The target was a bacterial phage-related protein, with the sequence: MIIKFYQKQSGKNPVAEFINDLPSDEIARLAGCLKSVEELGFDSPRVQFRQIKGSLWEIKIKTSRSGYRFFYVCIQKEIIVLLHAYKKQSQKAPKQDIELAEKRMMEVYDNESTYLK

The starting binder was a nanobody, numbered sequentially along its chain rather than by an antibody scheme: QVQLQESGGGLVQAGGSLRLSCAVSGIDNGLFLTYWYRQAPGKQRELVAIINFSGRATYADSAKGRFTISRDNTKNTVYLQMDNLKPEDTAVYYCNALLLLDMYWGQGTQVTVSS

A model of the two together, with the target as the first chain:
Amino acid sequence: MIIKFYQKQSGKNPVAEFINDLPSDEIARLAGCLKSVEELGFDSPRVQFRQIKGSLWEIKIKTSRSGYRFFYVCIQKEIIVLLHAYKKQSQKAPKQDIELAEKRMMEVYDNESTYLK
Amino acid sequence: QVQLQESGGGLVQAGGSLRLSCAVSGIDNGLFLTYWYRQAPGKQRELVAIINFSGRATYADSAKGRFTISRDNTKNTVYLQMDNLKPEDTAVYYCNALLLLDMYWGQGTQVTVSS
């Protein structure tokens, strides 16, 4: 699998910005978990996958400090595009986070060539 | 191709200062965590400092209060300001970066602190 980050028209990557704002040990932990998805695909033992709605899915990562959620869409069978990330505060995904991820998923579909390079 | 280039090493007297630079080329912005390591002859490589893209820093105990890590995102460059240098700071200093999900190393720059 190949992991890509959703990119705004400005060129910024909000998921990368979310991760970059964490403590350095959390950054290293999350990067390692996401790398295991690239290497092992959906068989990675370091993460959990959950379908949210249709093509919208979620990667769940638990660290010693927090639980993290990464909404994603898969394109071309091999590309995971991370759409939105948040730190878990409750058992349910917040409605606003799902709506943002759905909007970004549609943008990815409309601009797939950006993620095929 | 992604490249890390350290610079700013050299010979300095004890109590002096040096500023190391790590310039990153060949990649745009993204997931970006940068480390400074050092290795003295016959010793294990040890962490000195870490900085994330937003500028949040973490220091090893040996560096706290004397060393400052910083970054300039417009130049894709990370700095290590080393003040009040001691002979025990003599080492090769290495820049290491997590870019997206991959790790990259620089070639190292020598710092020599004379008594």

All structures and binding outcomes reported here are computational predictions, and none comes from an assay.

Grafting L33→E onto the starting design, which served as the reference, greatly loosened its predicted grip on the target. In CDR1 of the binder, L33 had rested against S24 and I27 on a target helix. The variant could not be placed reliably, so its new contacts were unknown, but a charged carboxylate was probably a poor partner for the hydrocarbon side chain of I27.

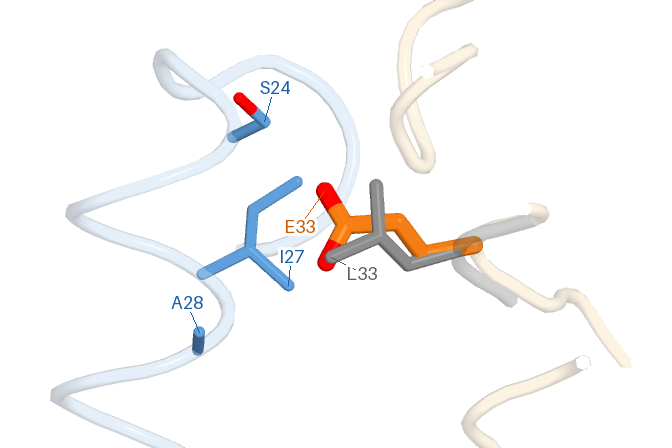
L33→E laid onto the reference pose near target S24, I27 and A28, with the old side chain in gray, the new one in orange and target residues in blue. Each close-up shows one of several predicted models, with close polar atoms joined by dashes; only those that persist from model to model count as bonds in the text.

Against the target, the L33→I + T58→L variant was predicted to perform far worse than the reference. Binder T58, in CDR2, had only grazed target S24, whereas L33 had lain against both S24 and I27. No dependable binding mode emerged. Isoleucine is as hydrophobic as leucine but branches closer to the backbone, which may have spoiled the fit, although the two changes could not be separated.

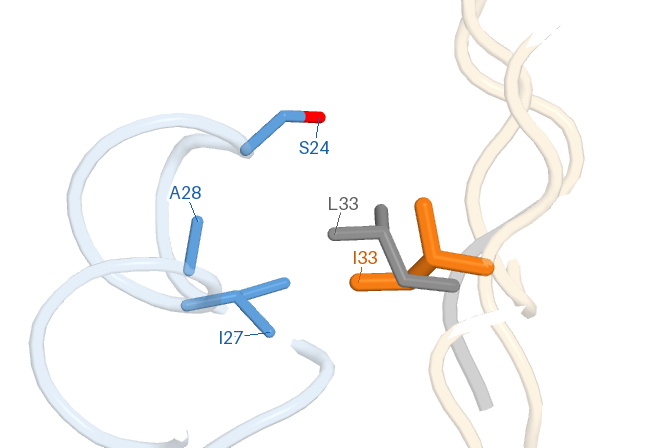
Binder L33→I beside target S24, I27 and A28.

R56→S + L101→S appeared to hurt predicted binding severely. In CDR2, R56 had brushed target D21, L22 and P23, while L101 in CDR3 had nestled among target I3, A31, L34 and E38. The variant had no well-defined position on the target. A small polar serine would leave that largely hydrophobic patch poorly filled, making L101→S the likelier cause, though not an isolated one.

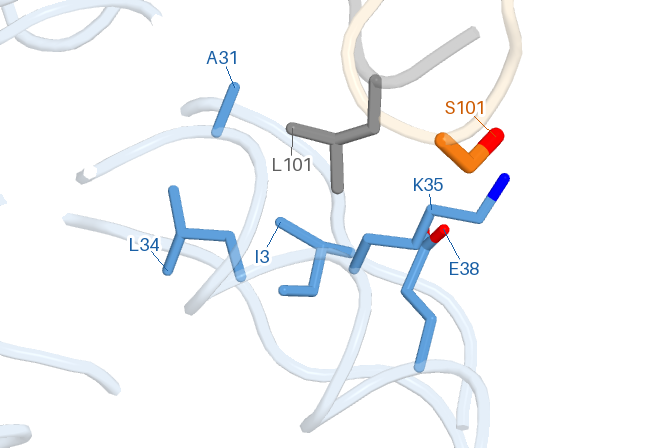
Binder L101→S among target I3, A31, L34, K35 and E38.

Within the binding region of the nanobody, L33→Y + L101→R strongly disfavored modelled binding relative to the reference. Both leucines had supplied nonpolar contacts, one with target I27 and the other around target I3, A31 and L34, and no credible complex was obtained without them. The bulk of tyrosine, the charge of arginine near target K35, or both could have been responsible.

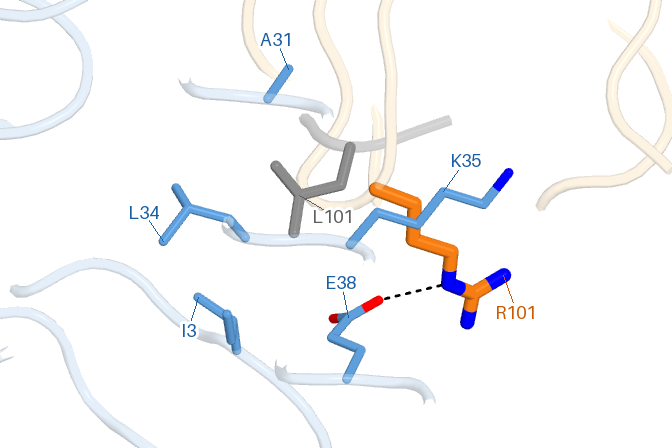
Binder L101→R with target I3, A31, L34, K35 and E38.

What F32→M + L101→G produced was much weaker predicted binding than that of the reference. Binder F32, in CDR1, had formed a backbone hydrogen bond to target N20, which methionine could in principle retain. Glycine, however, removed the entire side chain that had met target I3, A31, L34 and E38. That loss offered a plausible explanation, but the variant's placement was too uncertain to confirm it.

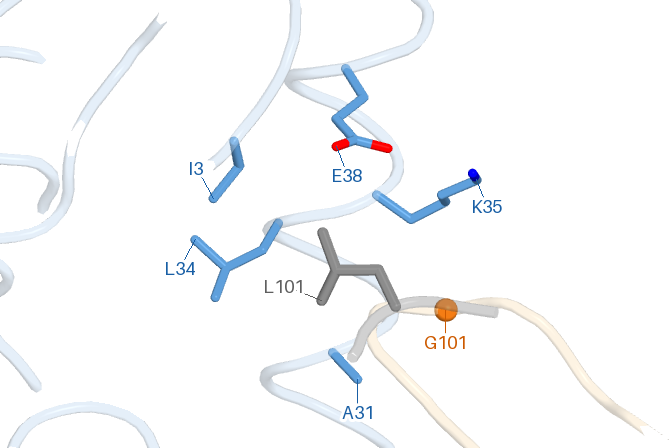
L101→G laid onto the reference pose, with target I3, A31, L34, K35 and E38.

The L33→H variant fared far worse than the reference in the predictions. The leucine's contacts with target S24 and I27 gave way to an unresolved arrangement. As this change was made alone, it suggested that a flat, polar imidazole was no more able than glutamate to stand in for an aliphatic side chain against this helix.

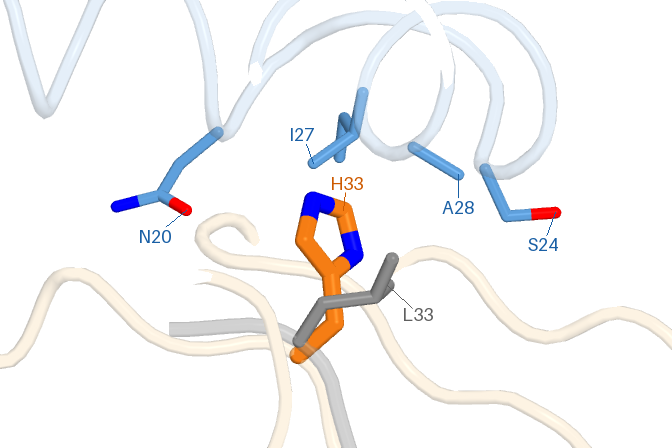
L33→H laid onto the reference pose, with target N20, S24, I27 and A28.

Introducing L31→K + D102→E into the reference sharply loosened its computed hold on the target. L31 in CDR1 had leaned on target I19, and D102 in CDR3 had formed a salt bridge with target K35. Neither new residue could be located with confidence. Lysine brought charge to a nonpolar contact, and glutamate lengthened the acidic side chain, so either might have disturbed the interface.

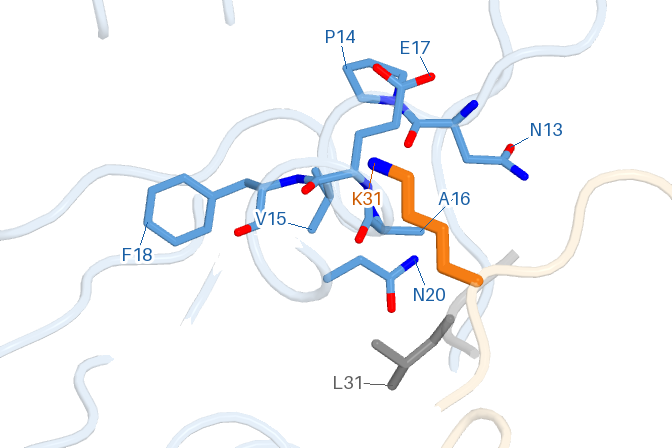
L31→K laid onto the reference pose, with target N13 through F18 and N20.

Against the target, the I50→L variant was predicted to perform worse than the reference. This CDR2 residue made only marginal contact with target S24, both as isoleucine and as leucine. The contacts therefore did not explain the decline.

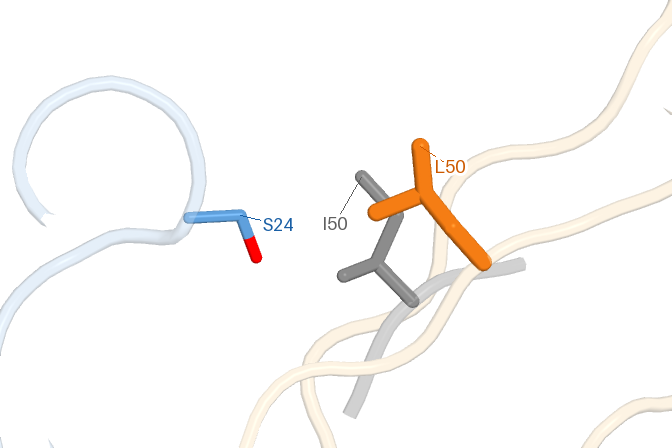
Binder I50→L next to target S24.

L98→Y + L101→I seemed to do considerable harm to modelled binding. In the reference, both CDR3 leucines had touched target A31, with L101 also reaching I3, L34 and E38; the variant yielded no trustworthy pose. An alanine allows a partner to approach its helix closely, and tyrosine may have been too large for that space, but this pair alone could not assign the loss to either change.

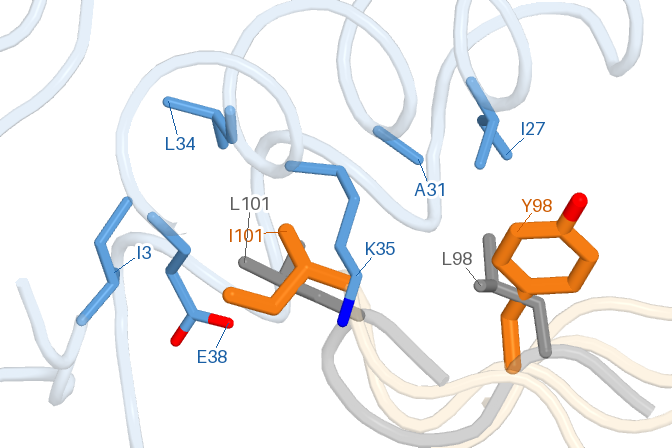
Binder L98→Y + L101→I with target I3, I27, A31, L34, K35 and E38.

Within CDR2, S54→H disfavored predicted binding compared with the reference. Serine had only skimmed target N20 and D21, whereas histidine lay against N20 and hydrogen-bonded to D21. The added contacts thus did not account for the outcome. One possibility was that stripping water from these polar groups cost more than the new interactions returned.

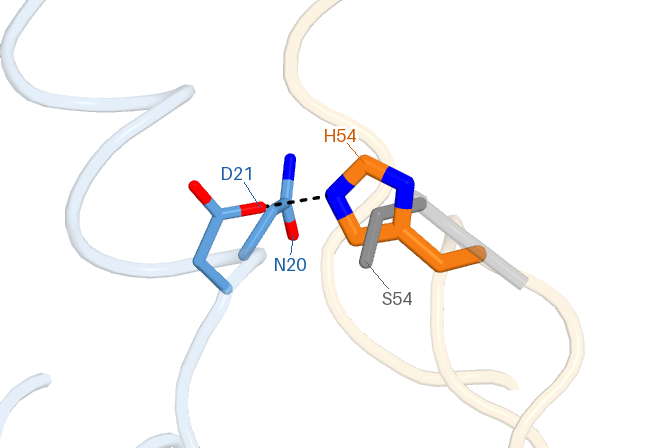
Binder S54→H beside target N20 and D21.

What N52→F produced was far weaker predicted binding than that of the reference. In CDR2, the asparagine had hydrogen-bonded to the backbone of target N20 and L22, and no convincing arrangement of the complex was found once it was replaced. A phenyl ring cannot make those bonds, and its bulk may also have crowded the target backbone.

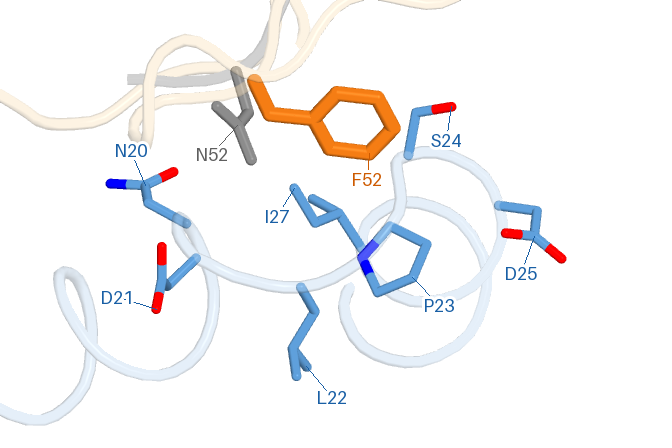
N52→F laid onto the reference pose, with target N20 through D25 and I27.

Against the target, the N29→W variant was predicted to perform about on par with the reference, which was retained. In CDR1, the asparagine had made glancing contact with target N13, while tryptophan settled against A16 and E17 on a target helix. The large ring brought no evident benefit, perhaps because it remained partly exposed at the edge of the interface.

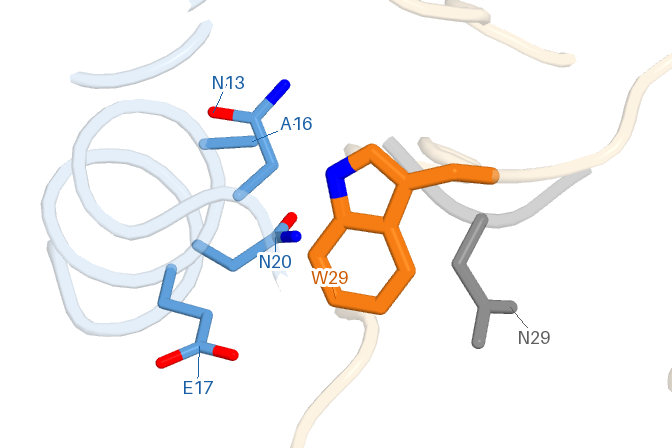
Binder N29→W with target N13, A16, E17 and N20.

Grafting G30→I onto the reference improved its predicted grip on the target. Glycine at this CDR1 position had offered a backbone hydrogen bond to target N20; isoleucine instead made side-chain contacts with target F5, N13 and A16. It probably covered nonpolar surface that glycine could not reach, and may also have stiffened the loop. The change was carried forward in the new reference.

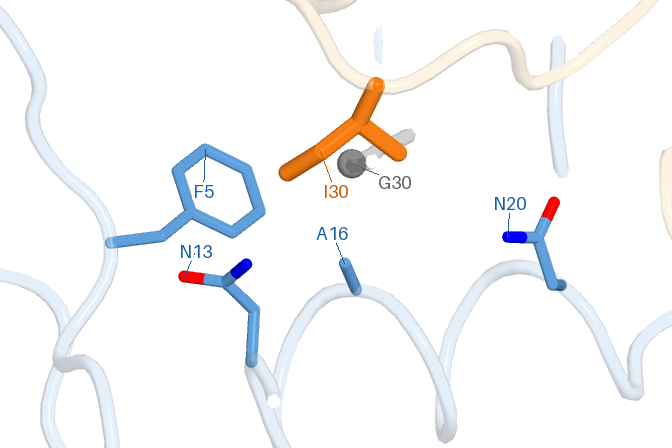
Binder G30→I with target F5, N13, A16 and N20.

The F53→S variant performed better than this reference in the predictions. The CDR2 phenylalanine had rested on target N20 in the starting design, but scarcely reached it once binder I30 was present. Serine formed a hydrogen bond to N20. A small hydroxyl-bearing side chain apparently suited the polar asparagine better than an underused aromatic ring, and the reference now carried G30→I + F53→S.

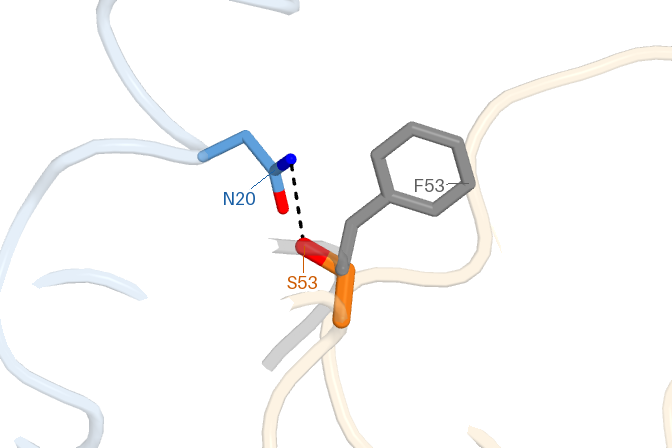
Binder F53→S next to target N20.

T58→E + L101→I seemed to help computed binding relative to the reference, and both changes were kept. Binder T58 had by then no persistent target contact, and E58 lightly touched target S24. Binder L101 had lain against target I3, A31, L34 and K35; isoleucine preserved these contacts and added E38. Either change could have supplied the gain. The tolerance of isoleucine here also pointed to tyrosine as the difficulty in L98→Y + L101→I, although the background differed.

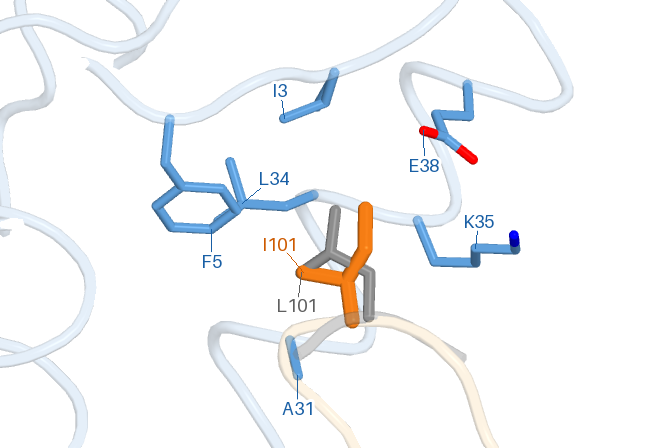
Binder L101→I among target I3, F5, A31, L34, K35 and E38.

Within the binding region, F32→L + I101→T strongly disfavored predicted binding relative to the updated reference. There, binder F32 had spanned target A16, I19, N20 and I27, of which leucine kept only I19 and I27. Threonine stayed against target L34, K35 and E38 and hydrogen-bonded to E38, but lost I3 and A31. Elsewhere, binder I30 exchanged target E17 and N20 for F5, binder L33 lost target A28, binder I50 gained target S24, and binder N52 bonded to the backbone of target N20. These new interactions apparently failed to offset the lost nonpolar packing.

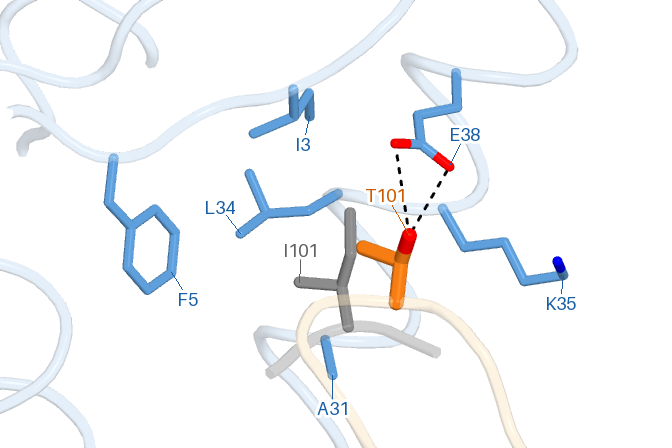
Binder I101→T with target I3, F5, A31, L34, K35 and E38.

What F32→L produced on its own was weaker modelled binding than that of the reference. Leucine retained target N20 and I27 but gave up A16 and I19, and binder I30 lost its contact with N20. The broad phenyl ring seemed better able to bridge these helical segments. Because the decline was smaller than in the preceding variant, I101→T had probably imposed a cost of its own.

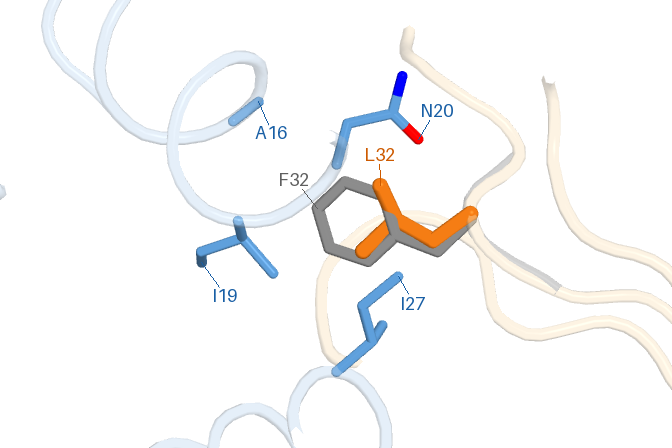
Binder F32→L with target A16, I19, N20 and I27.

Against the target, the F32→L + L33→I variant was computed to perform far worse than the reference. Binder L32 again reached only target N20 and I27, while I33 kept target S24 and I27 but lost A28. Binder I30 also lost target E17, although binder L100 gained target A16. The larger penalty than for F32→L alone suggested that the branching of residue 33 mattered as well as its hydrophobicity.

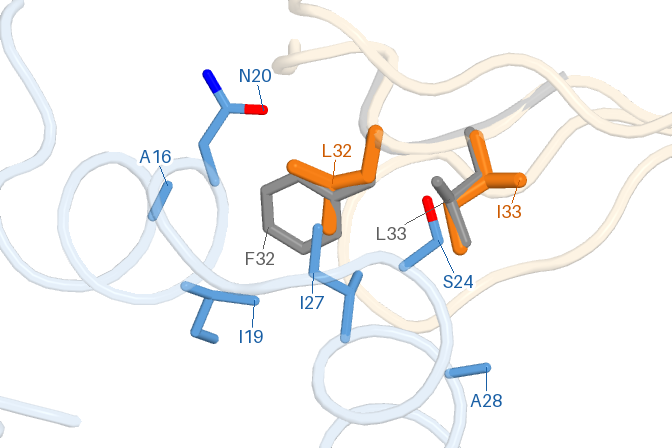
Binder F32→L + L33→I with target A16, I19, N20, S24, I27 and A28.

Introducing L33→A into the reference greatly loosened its predicted grip on the target. Leucine had covered target S24, I27 and A28, and with alanine no reliable complex was found. Since alanine added neither charge nor bulk, the likely cause was that a methyl group could not fill the space leucine had occupied.

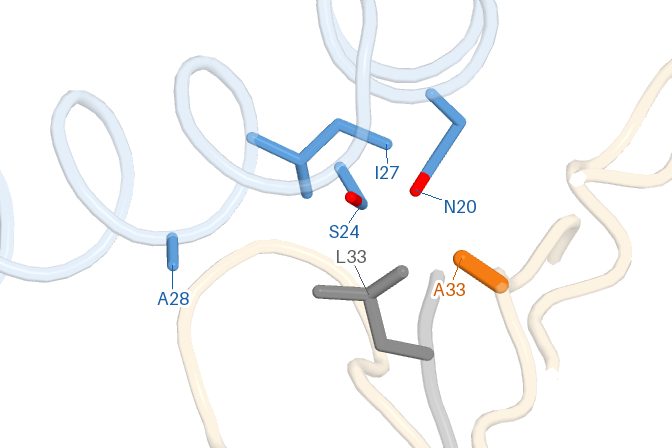
Binder L33→A beside target N20, S24, I27 and A28.

The best design overall carried G30→I + F53→S + T58→E + L101→I. It had a confidently modelled interface and was predicted to bind far better than the starting nanobody. Its sequence was: QVQLQESGGGLVQAGGSLRLSCAVSGIDNILFLTYWYRQAPGKQRELVAIINSSGRAEYADSAKGRFTISRDNTKNTVYLQMDNLKPEDTAVYYCNALLLIDMYWGQGTQVTVSS

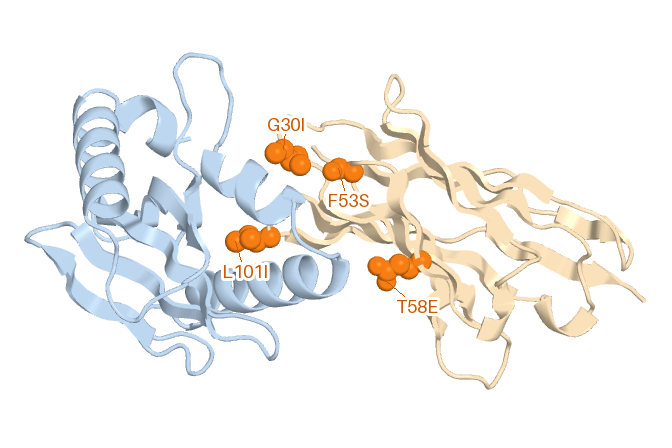
The whole final complex, with the target in pale blue, the binder in pale orange and the side chains that differ from the start as orange spheres.

Taken together, the predictions favored a binder that laid closely fitting hydrophobic side chains from CDR1 and CDR3 along the target's helices. In CDR1, they preferred isoleucine to glycine at position 30, finally against target A16, E17 and N20, and phenylalanine to leucine at 32, across target A16, I19, N20 and I27. Position 33 called for leucine against target S24, I27 and A28, as every variant that replaced it fared far worse. In CDR3, L98 met target A31, L100 met target F5, and isoleucine or leucine at 101 filled the patch around target I3, A31 and L34. The favored polar partners were a small hydrogen-bonding serine at binder position 53 for target N20, and aspartate at 102 for target K35, despite the like charge of nearby target E38.

The predictions argued against phenylalanine at binder position 52, leucine at 50 and histidine at 54. Small, polar or charged residues at 101 were also suspect, as were lysine at 31, tyrosine at 98 and glutamate at 102, although each was tried only alongside another change. Additional contacts alone did not ensure better predicted binding: the favored designs preserved the nonpolar packing at positions 32, 33 and 101 and extended it at 30.